# Side-chain requirements of a nanobody against a MazF-family toxin

The nanobody covered a helical face of its target, a MazF-family toxin from a toxin-antitoxin system, together with the preceding loop and neighbouring strands. All structures and outcomes described here came from computational prediction, and no affinity was measured.

Target sequence: MDIKLKEIDKDTLEVGDVVGIARKVSYGWGLSFRHQLIIPAKITRITPKRTKFFTDKFGEHDKKEIFYECDGDAGNENYLAKSFKCLSDGIYELSELKRKDRISAISDEDLPEVAEHMKTMMKILEKYKEK

Starting nanobody, numbered sequentially along the chain: EVQLVESGGGLVQPGGSLRLSCTASGMDVSYFDSGWYRQAPGNQRELAATIKVNGIIIYADSVKGRFTISRDKNTVYLQMNSLKPEDTAVYYCHLGEWFGRSDSYDYWGQGTQVTVSS

A model of the two together, with the target as the first chain:
């Protein structure tokens, strides 16, 4: 998928404008996923010399930080990053349930539903085994 | 803060049409899954139509063929044709991210009433 993020010219920004903030999705030992979260944040303050920008999500940003337009390409980038993060976090959470011996506590009511979702997921993932 | 302004609701006879609009202040709706949910009295809020960020359009079975969703940069539209009394509900504009964890963002309009009555 060809995703082309658009950088915002900071000279055009005003307080109240929404910008996209890129954040890496880390997994494993020092690895970052190839797609980044693009988090919408509202500009709350710009210093008089325009050397510092503040947002509602992250407070102060460095002068060199790149702000992106929150357009469809940013949405696609964020969607892929979130999809990976959901998978990565889910694997961690399942391993914790197993480690803490909580899997056996899943109720008779919930167990068939969980199993069906797992079966569907593993069917998709089968092609990635043995690489 | 993001504000959604809905318009186009009202009272209409069965078989009539309405066009809903939802304008997002200061943002591009194509960043989000963008669409419309509806809630009849006593029921849970349900999806009517959405355009996902990847461009895929999803309709509830009950509205397929009668409703058409579209969007431009800052506005999402719902064209509702061949309206039926069972379409009577408050219609809510929704911009959202697919994953509903604490770091996910979504926005809801205040709702616009659609009433289909003879």

In the starting model, CDR1 lay where target P40 and C70 adjoin the helix, while CDR2 and CDR3 reached along it to target Y79 and K82. Each trial modified the best binder so far, termed the parent.

1. Y31K replaced a CDR1 tyrosine that lay against target P40, C70, A74, G75 and N78 and hydrogen-bonded to N78 and the I38 backbone. The substitution made for a far worse predicted binder. No reliable binding arrangement emerged, suggesting that a flexible, charged lysine could not replace a ring on this largely nonpolar patch.

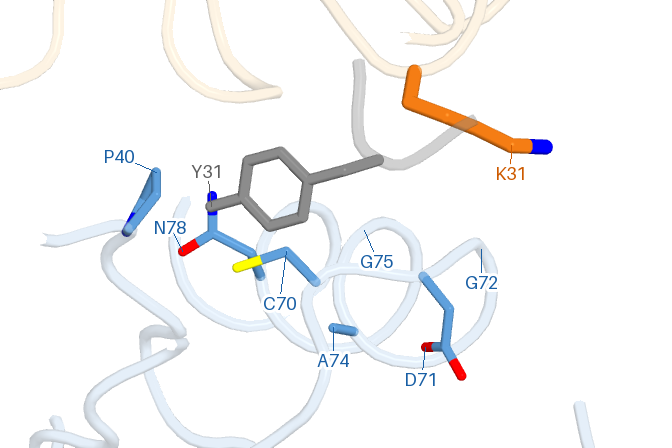
Y31K beside target P40, C70, A74, G75 and N78, with the old side chain gray, the new one orange and target residues blue. In every panel, a dashed line is a polar contact in that particular model; the description keeps to bonds found in a majority of the models.

2. Y31F was combined with D33N, W98Y and S104E. Binder Y31 occupied the patch just described, D33 had no stable contact, W98 rested on target Y79, and S104 hydrogen-bonded to target K82. Benchmarked against the parent, the variant ranked higher for predicted binding and replaced it. F31 kept the packing without the hydroxyl's bonds, Y98 spanned target N78, Y79 and K82 while hydrogen-bonding to N78, and E104 formed a salt bridge with that lysine. The added CDR3 contacts may have helped, although no substitution was isolated.

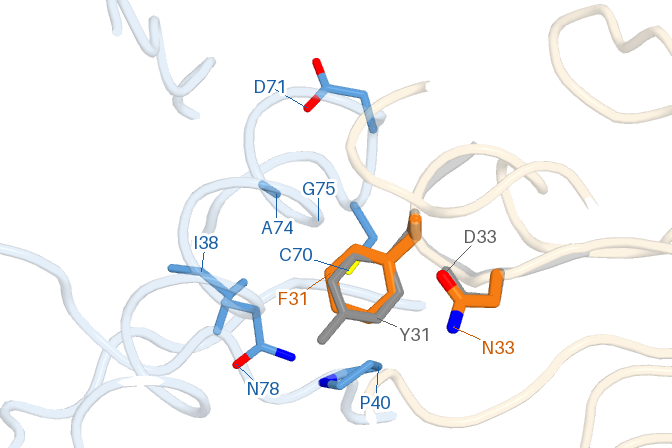
Y31F and D33N, with target I38, P40, C70 and N78.

3. S30G removed a CDR1 hydroxyl bonded to the backbone of target G72. Once it was introduced, the modelled interaction strengthened, and the variant became the parent. G30 only grazed the target, but binder D28 gained packing and a backbone-to-backbone hydrogen bond with target C70. Glycine's small size or flexibility probably let the loop settle closer.

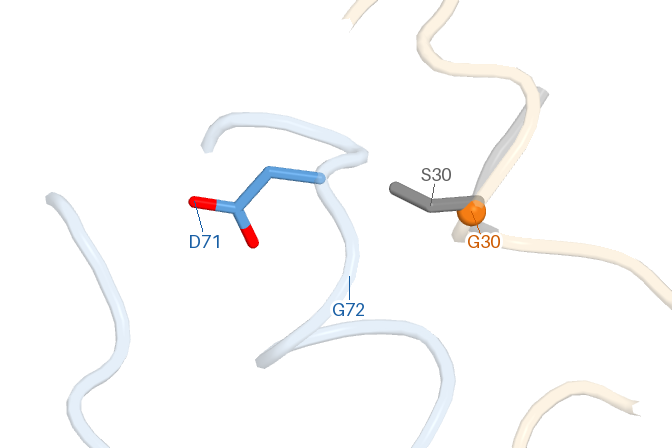
S30G beside target D71 and G72.

4. G100S altered a CDR3 position with no persistent target contact. Predicted affinity stood about level with that of the parent, which was retained. Serine also found no partner, which may explain the tolerance.

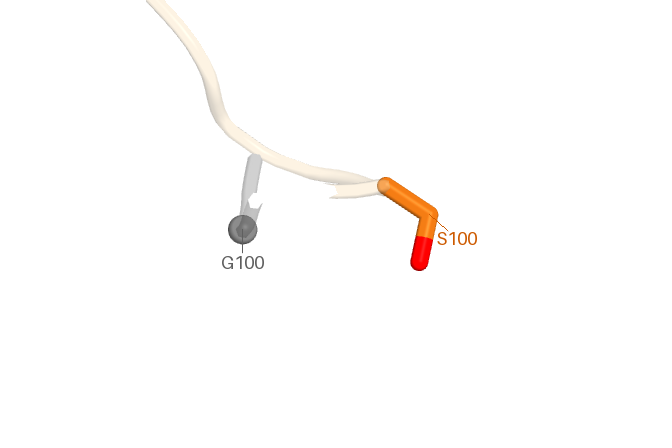
G100S, with the old binder laid onto the new pose and no target residue near enough to draw.

5. G26A, F31L, E97P and Y105Q were made together. Binder G26 skimmed target V18, F31 filled the nonpolar patch, E97 paired with target K82, and Y105 engaged target P40 and N78. Predicted affinity declined sharply. The variant could not be placed with confidence, plausibly because it lost aromatic surface and a charge while proline constrained CDR3.

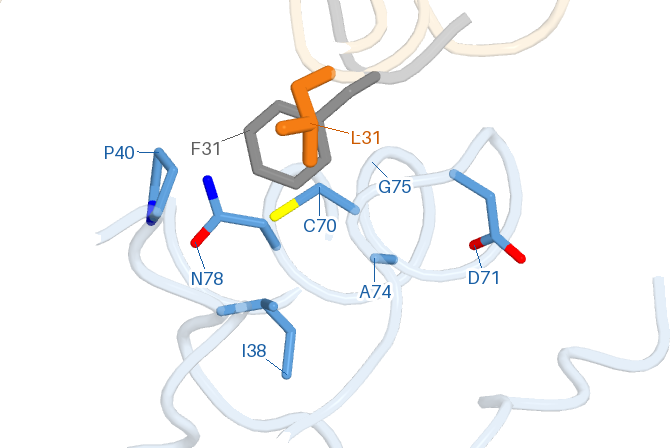
F31L beside target I38, P40, C70 and N78.

6. K52L changed a CDR2 lysine that made no lasting contact with the target. It made for a much worse binder in the prediction. Leucine made no such contact either, but binder Y98 lost its hold on target N78 and K82. The lysine may therefore have supported CDR3 indirectly.

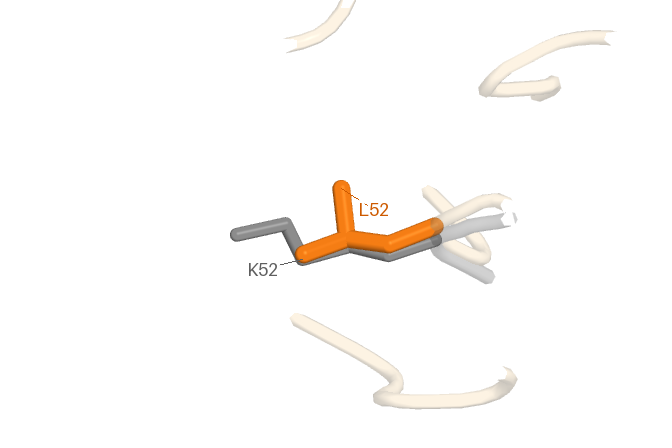
K52L, with no target residue near enough to draw.

7. G26F, K52L and R101D altered the glycine near target V18 and two basic residues without stable target contacts. The variant ranked below the parent for predicted binding. F26 still only brushed target V18, and binder D28 lost its contacts with target C70, perhaps because the bulky ring shifted CDR1. The contacts did not establish why the penalty was milder than for K52L alone.

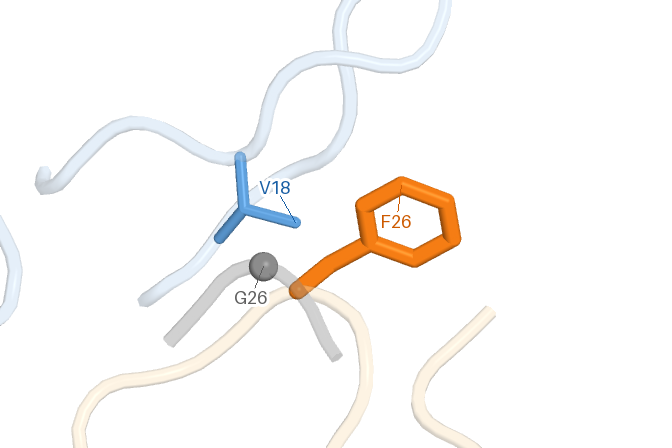
G26F beside target V18.

8. G26N, F31Q, V53D and Y105K replaced the same glycine, the rings against target P40, and a CDR2 valine resting on target G75 and Y79. With these substitutions, the modelled interaction weakened greatly. No dependable complex was obtained, consistent with the cost of burying polar and charged groups against nonpolar surface.

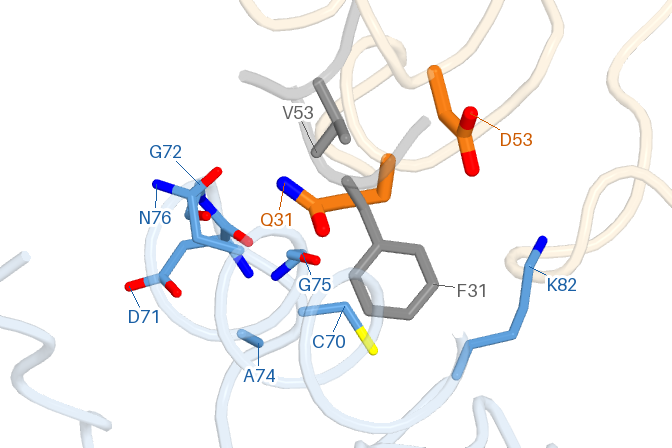
F31Q and V53D, with target C70, A74, G75 and N76.

9. G30D, F31Y, E97D and Y98W changed the glycine near target G72, the adjacent ring, a glutamate paired with target K82 and the tyrosine bonded to target N78. Expected affinity stood far below that of the parent. D30 and Y31 gained hydrogen bonds and D97 kept the salt bridge, but W98 lost target N78 and binder D28 lost target C70. The new bonds apparently did not compensate.

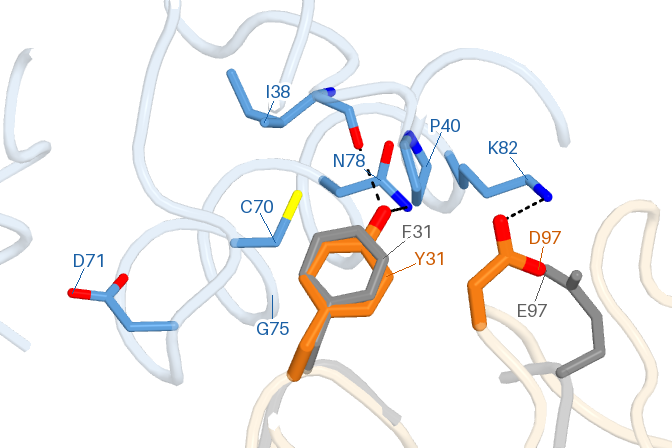
F31Y and E97D, with target I38, P40, N78 and K82.

10. G30L, E104L and Y105G affected, respectively, a light contact around target G72, a salt bridge to target K82, and a ring engaging target P40 and N78. Computed affinity declined steeply, and no convincing binding mode remained. Crowding in CDR1 and the loss of CDR3 contacts could each have contributed.

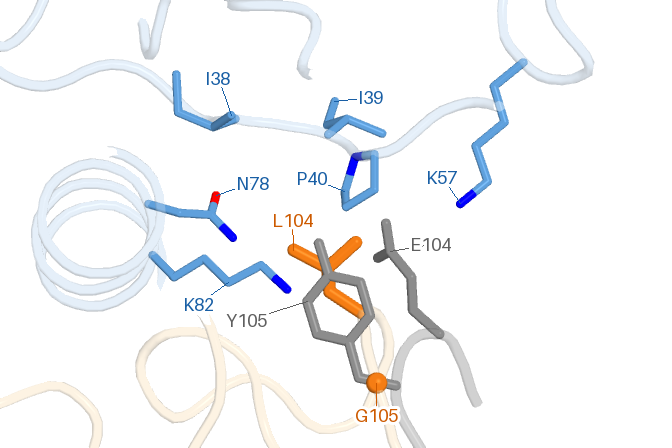
Y105G and E104L overlaid on the earlier pose, with target P40, K57, N78 and K82.

11. G30S, F31Y, Y98W and E104S restored starting residues at positions facing target G72, P40, N78 and K82, respectively. They made for a far worse predicted binder. S30 and Y31 regained their hydrogen bonds, but the contacts of binder D28 with target C70, position 98 with target N78, and position 104 with target K82 disappeared. Only D33N remained, so it seemed insufficient to explain the earlier gains.

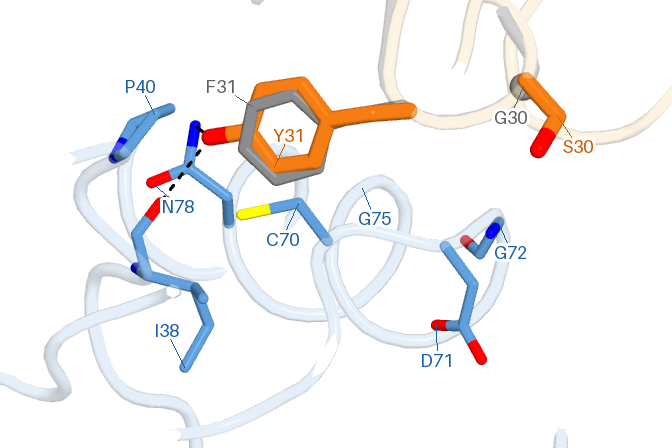
F31Y and G30S, with target I38, P40, G72 and N78.

12. G26A and M27A in CDR1 accompanied Y98E and F99V in CDR3. Binder G26 lay near target V18, M27 covered target V18, P40 and C70, and both rings rested on target Y79 and K82. The variant ranked far below the parent for predicted binding. A26 and V99 packed against the target, but A27 scarcely reached it and E98 had no stable contact. The loss of large packing side chains was a likely cause.

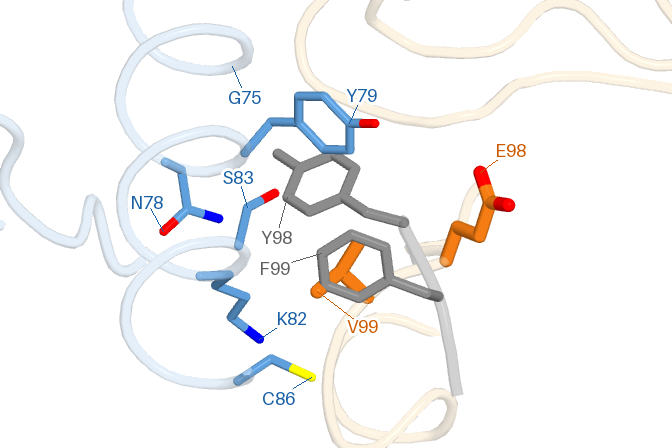
F99V and Y98E, with target N78, Y79, K82, S83 and C86.

13. Y98A truncated the tyrosine spanning target N78, Y79 and K82. Once it was introduced, the predicted interaction weakened. Alanine reached only target Y79, so this single substitution pointed to a contribution from the ring, its hydrogen bond, or both.

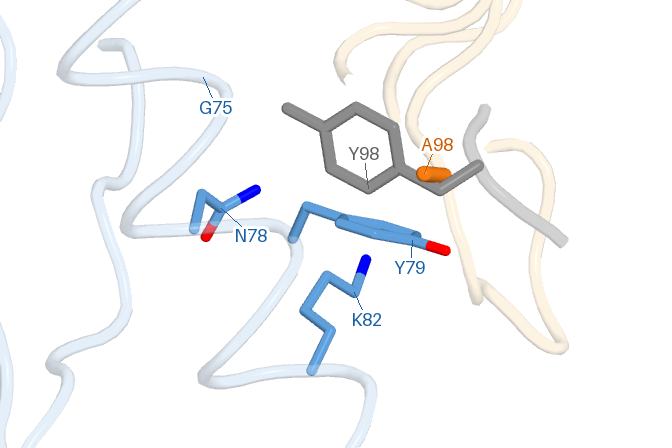
Y98A beside target G75, N78, Y79 and K82.

14. E97D shortened a side chain paired with target K82, while G100S and D106N changed CDR3 residues without stable contacts. Predicted affinity stood above that of the parent, and all three were carried forward. D97 kept the salt bridge, while S100 and N106 found no partners, so the contacts did not clearly explain the gain. G100S alone had been neutral, making E97D or D106N the likelier source.

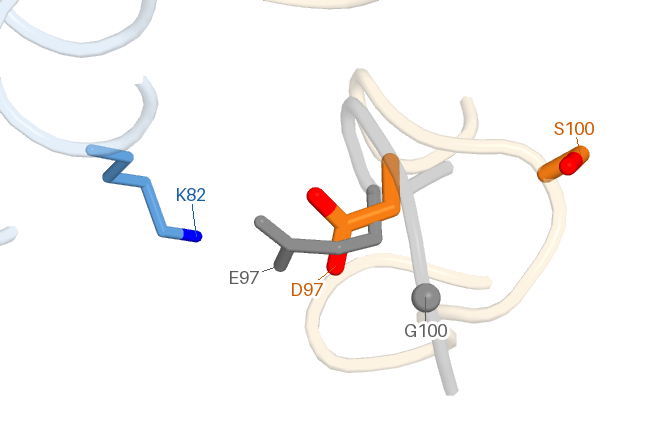
E97D and G100S, with target K82.

15. G26D, F31L and Y98F altered the glycine near target V18, the ring on the nonpolar patch and the tyrosine bonded to target N78. Modelled affinity declined severely, and the binder had no reliable placement. F31L had also featured in trial 5, suggesting that leucine could not stand in for the ring, although it was never tested alone.

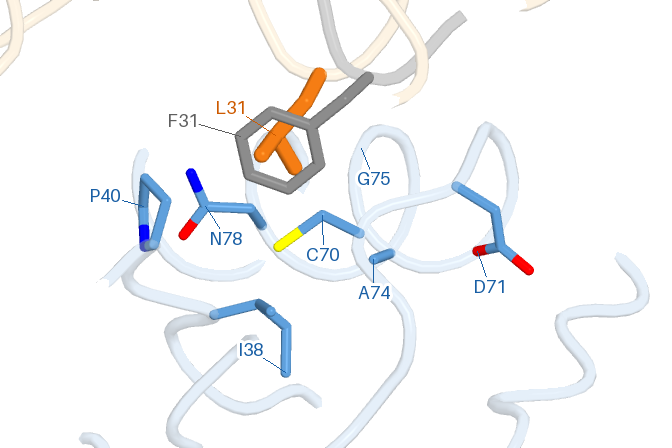
F31L among target I38, P40, C70, A74 and G75.

16. M27F, V53I, Y98R and Y105T replaced the methionine over target V18, P40 and C70, the valine on target G75, N76 and Y79, and the tyrosines bonded to target N78. The result was a much worse predicted binder. I53 kept its packing, but F27 and T105 made only glancing contact, R98 reached only target Y79, and binder E104 lost its salt bridge. Poorer fit and a positive charge near target K82 may both have mattered.

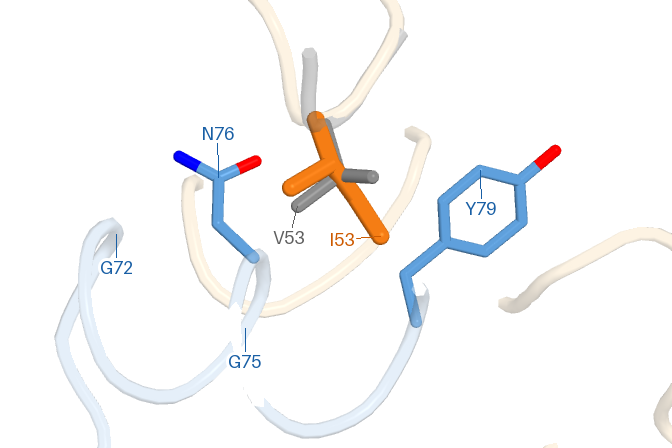
V53I beside target G72, G75, N76 and Y79.

17. G30D, Y98W and E104S changed the glycine beside target D71 and G72, the tyrosine spanning the helix and the glutamate paired with target K82. Against the parent, the variant ranked far lower for predicted binding. D30 bonded to target G72, W98 exchanged target N78 for S83 and C86, and S104 had no stable partner. The lost contacts, and an acid placed near target D71, probably outweighed the additions.

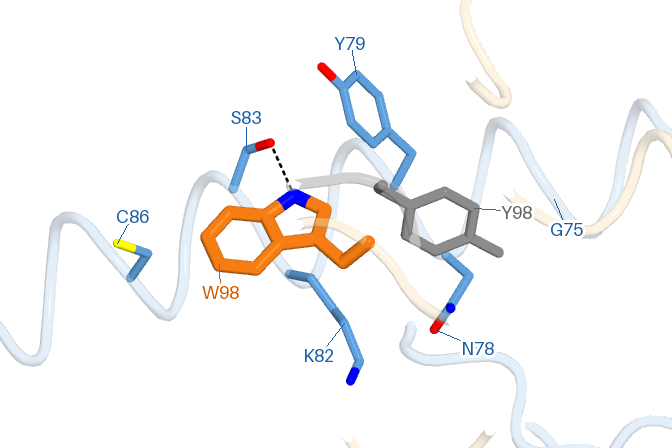
Y98W beside target N78, Y79, K82, S83 and C86.

The best design came from trial 14 and was predicted to bind far better than the starting nanobody. It carried S30G, Y31F, D33N, E97D, W98Y, G100S, S104E and D106N.

Final sequence: EVQLVESGGGLVQPGGSLRLSCTASGMDVGFFNSGWYRQAPGNQRELAATIKVNGIIIYADSVKGRFTISRDKNTVYLQMNSLKPEDTAVYYCHLGDYFSRSDEYNYWGQGTQVTVSS

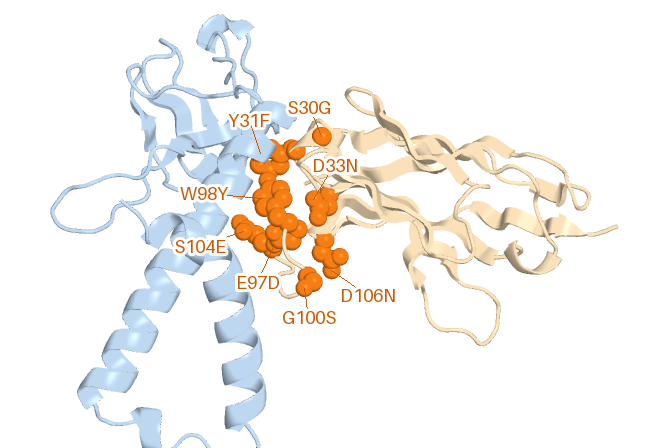
The final complex, with the target pale blue, the binder pale orange and side chains differing from the start as orange spheres.

In CDR1, the predictions favored methionine at 27 and phenylalanine at 31 over the patch around target P40 and C70, with glycine at 30 apparently letting binder D28 meet the target backbone. In CDR2 they favored keeping the compact valine at 53 and the lysine at 52, despite the latter's lack of direct contact. In CDR3 they favored tyrosines at 98 and 105 bonded to target N78, phenylalanine at 99 against the helix, and acids at 97 and 104 paired with target K82. They disfavored lysine at 31, leucine at 52, alanine at 98 and added side chains at 30. Combinations that removed interface rings or placed tryptophan or a charge at 98 also fared poorly, although those penalties could not be assigned to single substitutions.